Client: The target is TrmB, a transcriptional regulator from Archaeoglobales: MEREIEELFEGEPSFQHILRCVLKLTPSEIEVYLSLHRHPNLGVDELAEIMGKDRSGVYRSLQSLMEKGLVKREYRILKHGGYKYLYIPIPIEELKEKLRSELENWFKKLNEIVEKFSIEESGKVS

The starting nanobody, numbered sequentially, is: EVQLVESGGGLVQAGGSLRLSCVASGITIDDDQLAWYRQPPGNERDWVATIVDEDAQYADSVKGRFTVSRDNAKNTLYLQMNSLEPEDTATYYCWDSDESIWGQGTLVTVSS

This is the structural model for those sequences.
Amino acid sequence: MEREIEELFEGEPSFQHILRCVLKLTPSEIEVYLSLHRHPNLGVDELAEIMGKDRSGVYRSLQSLMEKGLVKREYRILKHGGYKYLYIPIPIEELKEKLRSELENWFKKLNEIVEKFSIEESGKVS
Amino acid sequence: EVQLVESGGGLVQAGGSLRLSCVASGITIDDDQLAWYRQPPGNERDWVATIVDEDAQYADSVKGRFTVSRDNAKNTLYLQMNSLEPEDTATYYCWDSDESIWGQGTLVTVSS
Repeated sequence: MEREIEELFEGEPSFQHILRCVLKLTPSEIEVYLSLHRHPNLGVDELAEIMGKDRSGVYRSLQSLMEKGLVKREYRILKHGGYKYLYIPIPIEELKEKLRSELENWFKKLNEIVEKFSIEESGKVS
Repeated sequence: EVQLVESGGGLVQAGGSLRLSCVASGITIDDDQLAWYRQPPGNERDWVATIVDEDAQYADSVKGRFTVSRDNAKNTLYLQMNSLEPEDTATYYCWDSDESIWGQGTLVTVSS
């Protein structure tokens, strides 16, 4: 977190820097999210193969992305029985709106802390 | 026993058209989620198009130039490729997502 914030303010920040700082995404989670846009309708095995990545690592990133509301899991019933999970990323425009909303929340919360600070109250110690 | 076999690839001049076919055997492709992928020389396999029932989706790079369709009576998936450019040079694979099966690929070369 602190390193990501330093990169955001001290360098030429990128969209990925914002994703790391604001949504707390790891580089692996960002890569998986973007890959789902480039390779729709794949299960975890096929996605990992195309990305050249370990299956369990990709699966862990998918689980984290779902917990953060950035990826949805749907199942498709197969005609010979059973089912297959497909992972669907939220659209990029929806991701941008989540970022905007989170930034607004951060600003509001930080501003409230600033407004409520009082030297008298901070000096109240037994 | 279960196979997807692509055909229709070849050499074509820029601006030309090709129609790729993917014939399934050992399974029926009715209602399956099907896709075309392509692998340019020395590069990763890239998504081209997906069809589910009658709904088709396309990569931005091919939108408006390529059309995916299926003929269930012939158990065949098609890719109509128009306005071809040298960047479309690749081995094209069909993919049946429901069966998790790739075809063997067919080479398309677009010369300038």

Consultant: All structures and binding outcomes here are computational estimates, and none has been measured.

Client: What does D30N, in the binder's CDR1, do?

Consultant: Predicted binding is unchanged. Asp and Asn both merely graze target Lys79, and binder Ser100 loses a hydrogen bond to target Lys84 at no evident cost. The starting sequence remains the working design.

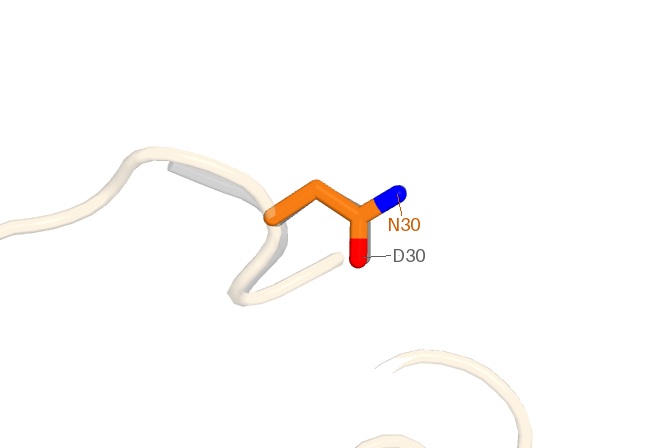
D30N is shown with the old side chain gray and the new one orange; target residues, otherwise blue, are too distant to draw. Throughout, dashed lines are the polar contacts of just the one model drawn; some don't hold up in repeat predictions, and the text doesn't count them.

Client: And D30S?

Consultant: Again, predicted binding holds level. Ser30 has no lasting contact with the target, and hydrogen bonds from binder Thr28 to target Lys79 and binder Thr50 to target Asn41 disappear. Asp30 stays, though its side chain seems to matter little.

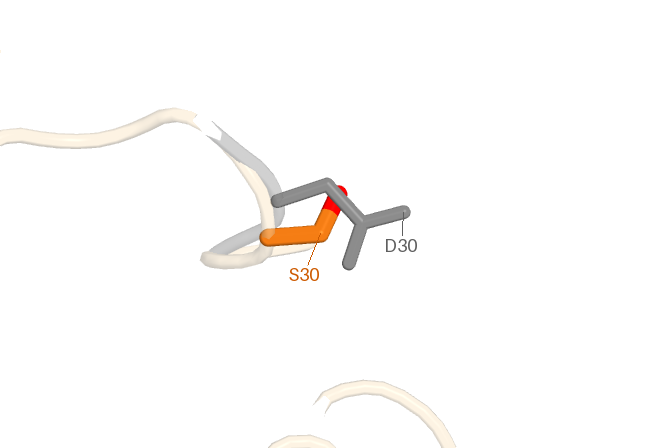
D30S is shown, with no target residue near enough to draw.

Client: What about D98P in CDR3?

Consultant: Predicted binding is greatly reduced. Binder Asp98 lies against Arg76 and Leu78 on a target strand, forming a salt bridge with the arginine. With proline, the binder cannot be placed reliably, plausibly because the charge is gone and the loop is constrained.

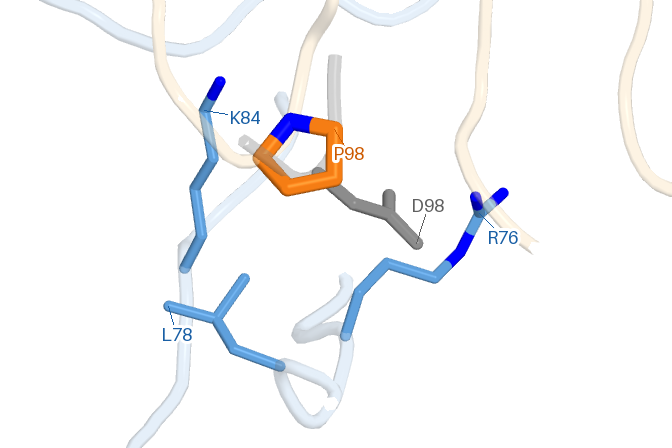
D98P is shown with target Arg76, Leu78 and Lys84.

Client: How do D31N and D32W fare together in CDR1?

Consultant: They sharply reduce predicted binding. Binder Asp31 hydrogen-bonds through its backbone to target Arg76, while Asp32 forms a salt bridge with Lys79 in a target loop. The candidate lacks both charges and has no dependable pose, but neither replacement can be blamed individually.

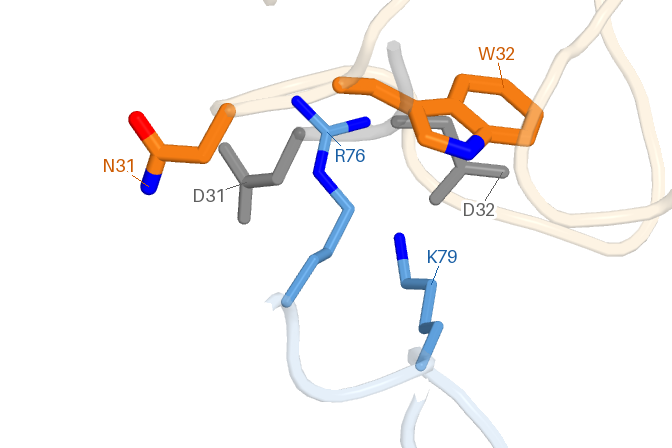
D31N and D32W are shown with target Arg76 and Lys79.

Client: Back in CDR3, what does D98Y give?

Consultant: A large reduction in predicted binding, with no trustworthy placement. Tyrosine offers packing surface but cannot replace the salt bridge to target Arg76. Since both it and proline fare badly, the small acidic side chain is probably what suits this site.

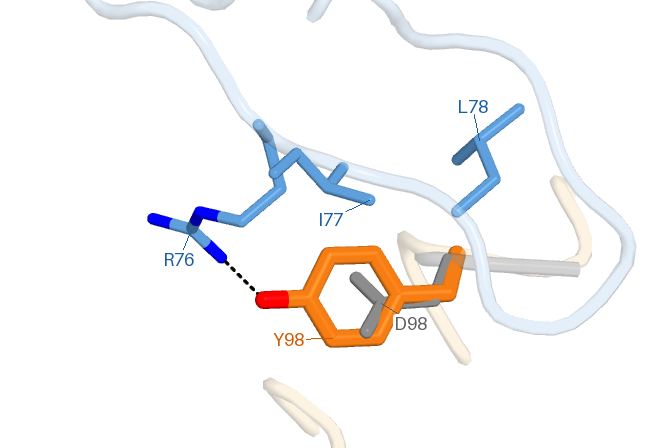
D98Y is shown with target Arg76, Ile77 and Leu78.

Client: What happens with Q33D in CDR1?

Consultant: Predicted binding is reduced. Binder Gln33 rests against target Asn41, whereas Asp33 forms a salt bridge with target Arg76. Meanwhile, that arginine loses its bond to binder Asp31 and its packing with Asp98, and binder Asp46 loses its salt bridge to target Arg38. The new pairing may disturb more than it adds.

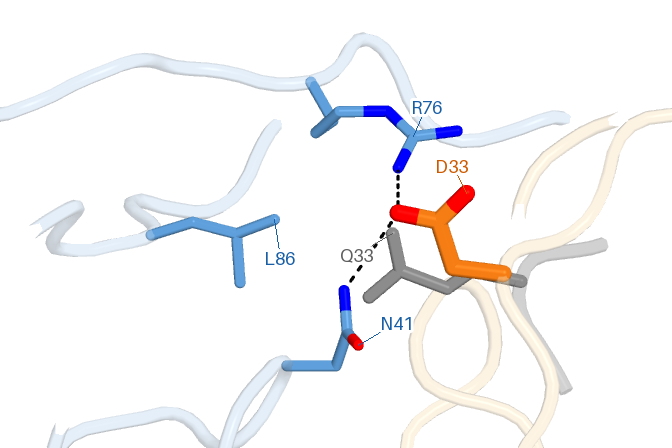
Q33D is shown with target Asn41, Arg76 and Leu86.

Client: And D32A alone?

Consultant: This candidate reduces predicted binding, and its pose is uncertain. Alanine cannot pair with target Lys79 as aspartate does, which suggests that the salt bridge helps in this design.

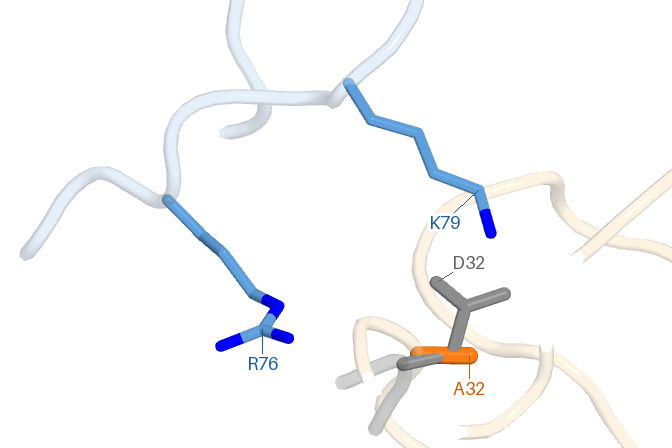
D32A is laid onto the earlier design's pose, with target Arg76 and Lys79.

Client: What about D32P combined with T50P in CDR2?

Consultant: Predicted binding is much reduced, and no convincing pose emerges. The side chains that bond to target Lys79 and Asn41, respectively, are both gone. Prolines could also distort the backbone, and their separate effects are unknown.

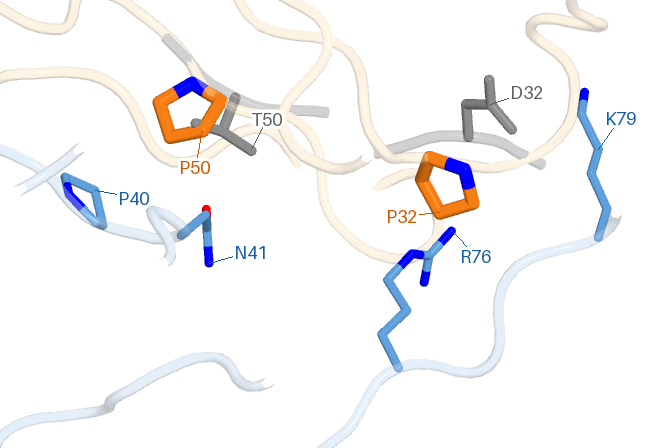
D32P and T50P are laid onto the earlier design's pose, with target Pro40, Asn41, Arg76 and Lys79.

Client: How does D31Y compare?

Consultant: It leaves predicted binding unchanged. Tyr31 keeps the backbone bond to target Arg76. Binder Gln57 gains a hydrogen bond to target Asn41, and binder Glu99 a salt bridge to target Lys79. These perhaps offset the lost side-chain bonds of binder Thr28 and Thr50, and Trp95's lost contact with target Leu42. The starting sequence is still the working design.

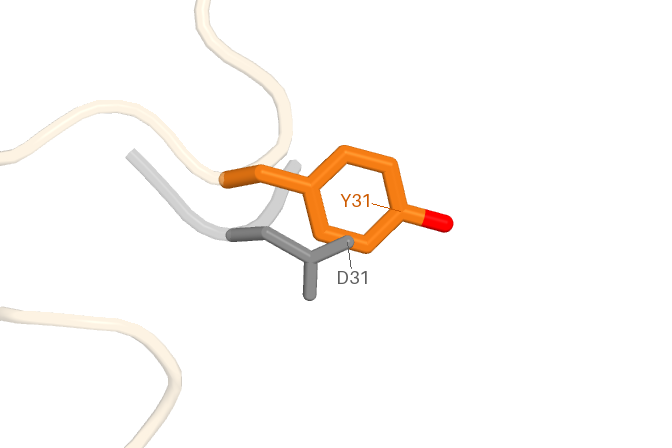
D31Y is shown, with no target residue within drawing range.

Client: What does W95M do in CDR3?

Consultant: Predicted binding is improved, and this becomes the working design. Binder Trp95 touches target Leu42 and Glu46, while Met95 touches only Glu46. Target Asn41 trades hydrogen bonds with binder Thr50 and Ser97 for one with Gln57. Flexible methionine may let the binder settle differently, but the contacts do not clearly explain the gain.

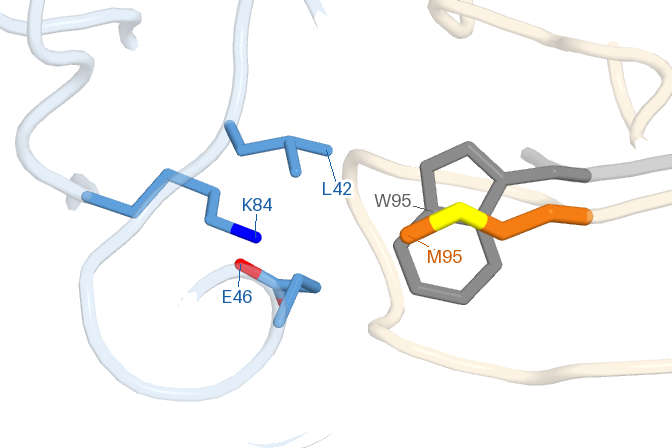
W95M is shown with target Leu42, Glu46 and Lys84.

Client: With Met95 in place, what about D31L?

Consultant: Predicted binding is greatly reduced. Binder Asp31 bonds to target Arg76 through its backbone, whereas the leucine candidate has no reliable pose. The contacts leave this unexplained, and bulk alone is a poor explanation, since the starting design tolerates tyrosine here.

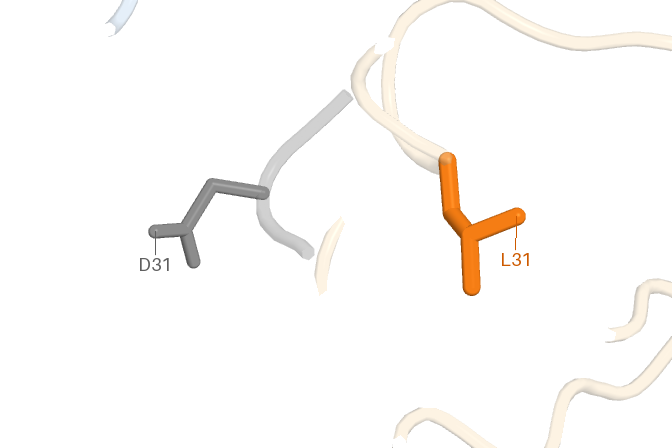
D31L is laid onto the earlier design's pose, with no target residue close enough to draw.

Client: And D32Y?

Consultant: There is no appreciable change in predicted binding. Tyr32 gives up the salt bridge to target Lys79 and leans on target His80. Binder Thr28 loses its bonds to Lys79, and binder Arg45 its backbone bond to target His39. New hydrogen bonds from binder Asp98 to target Lys84 and binder Ser100 to target Glu49 may compensate. The working design keeps Asp32.

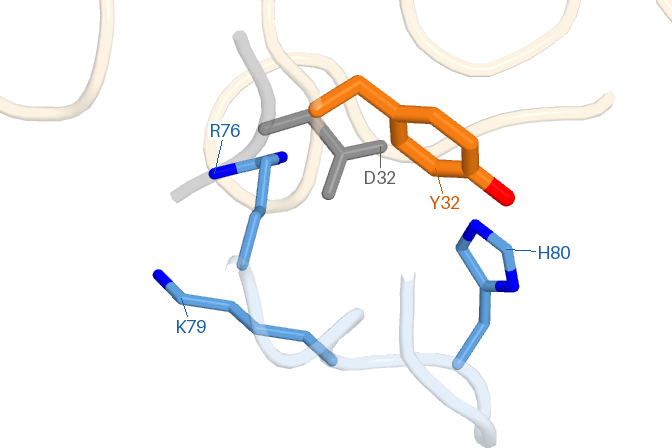
D32Y is shown with target Arg76, Lys79 and His80.

Client: What comes of pairing D31G in CDR1 with S97V in CDR3?

Consultant: The pair improves predicted binding, and both enter the working design. Gly31 and Val97 preserve the backbone bonds to target Arg76 and Lys84, respectively. Binder Asp32 now also nestles against target Lys79, while binder Arg45 loses its bond to target His39. Glycine may free CDR1 to adjust, and valine adds nonpolar surface, but neither can take the credit alone.

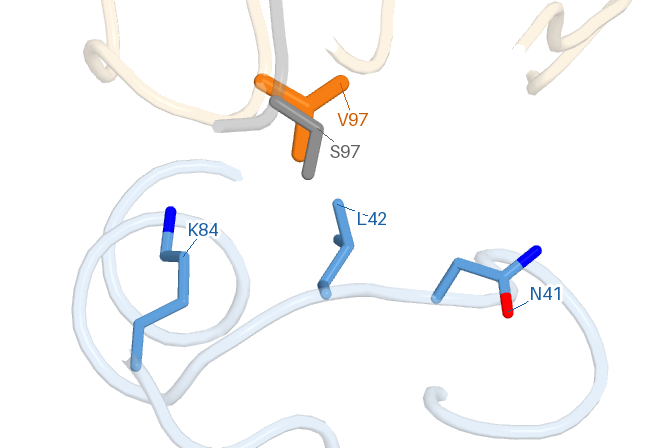
S97V is shown with target Asn41, Leu42 and Lys84.

Client: How does D32Y behave on this background?

Consultant: Here predicted binding is strongly reduced. Tyr32 still lies against target Lys79, but the salt bridge goes, as does binder Thr28's backbone bond to that lysine. This time no new contacts appear, so losing the charge seems tolerable only when something compensates. Asp32 stays.

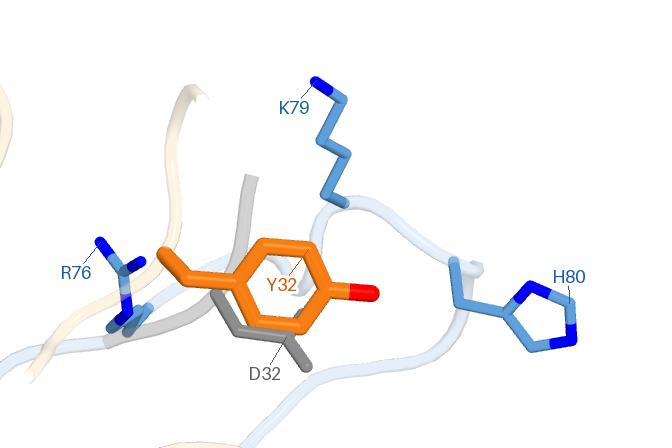
D32Y is shown beside target Arg76, Lys79 and His80.

Client: What about M95W, restoring the original residue?

Consultant: Predicted binding is improved, making this the working design. Where Met95 meets only target Glu46, the broad tryptophan ring spans Leu42, Glu46 and Ile50. Binder Tyr37 gains a hydrogen bond to target His39, Val97 meets target Glu46, and Asp98 adds a salt bridge to target Lys84. These apparently outweigh the loss of Val97's backbone bond, Asp98's packing against target Arg76 and binder Ser100's bond to Glu46. The preference at position 95 thus reverses once Gly31 and Val97 are present.

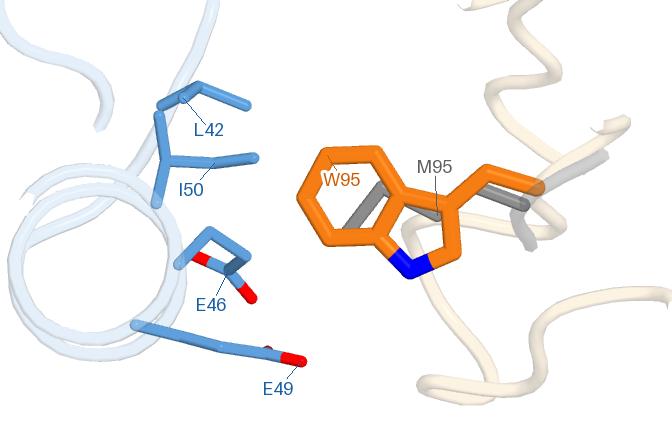
M95W is shown with target Leu42, Glu46, Glu49 and Ile50.

Client: And V97M?

Consultant: It reduces predicted binding, so Val97 stays. Met97 exchanges valine's contact with target Glu46 for a backbone bond to target Lys84. Binder Gln33 gains contacts with target Asn41, and Asp98 again lies against target Arg76, yet these do not make up the difference. Compact, branched valine may fit better than a long, flexible chain.

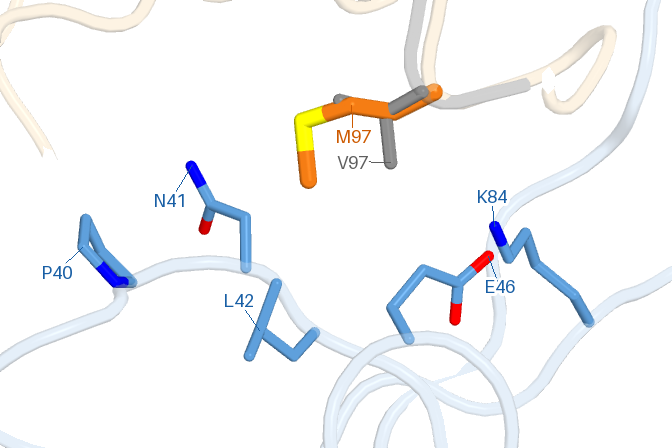
V97M is shown with target Pro40, Asn41, Leu42, Glu46 and Lys84.

Client: Which design is best overall?

Consultant: The one carrying D31G and S97V, with tryptophan back at position 95. Its predicted binding is greatly improved over the start, and its interface is modelled with confidence. Its sequence is: EVQLVESGGGLVQAGGSLRLSCVASGITIDGDQLAWYRQPPGNERDWVATIVDEDAQYADSVKGRFTVSRDNAKNTLYLQMNSLEPEDTATYYCWDVDESIWGQGTLVTVSS

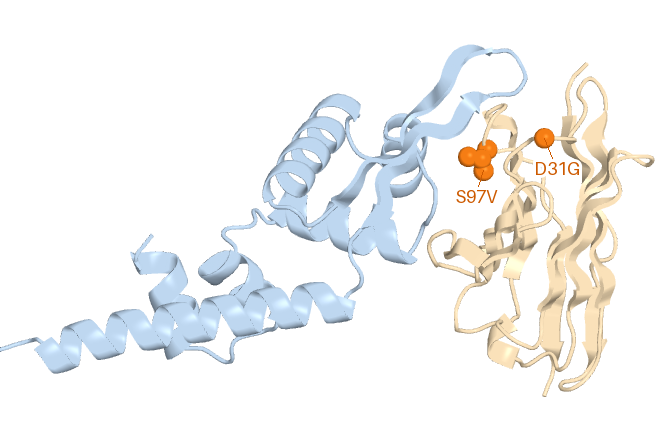
The final complex is shown with the target pale blue, the binder pale orange and the side chains that differ from the start as orange spheres.

Client: What does this target want from a binder?

Consultant: The predictions favor acidic side chains facing its basic patch: binder Asp98 for target Arg76 and Lys84, and binder Asp32 for target Lys79, supported by hydrogen bonds from Thr28. Binder positions 30 and 31 bond through their backbones, and glycine at 31 is favored together with compact valine at 97.

They also favor aromatic packing along the target's helix and neighboring loop. Binder Trp95, given that pair, covers target Leu42, Glu46 and Ile50. Framework Tyr37 and Trp102 also meet Ile50, and Trp47 meets target Pro40, though no candidate tests those three. The polar binder residues Gln33 and Gln57 hydrogen-bond to target Asn41.

The predictions argue against giving up the binder's charges at 32 and 98, and against leucine at 31, aspartate at 33 or methionine at 97. As positions 32 and 95 show, a replacement needs judging afresh whenever the rest of the binder changes.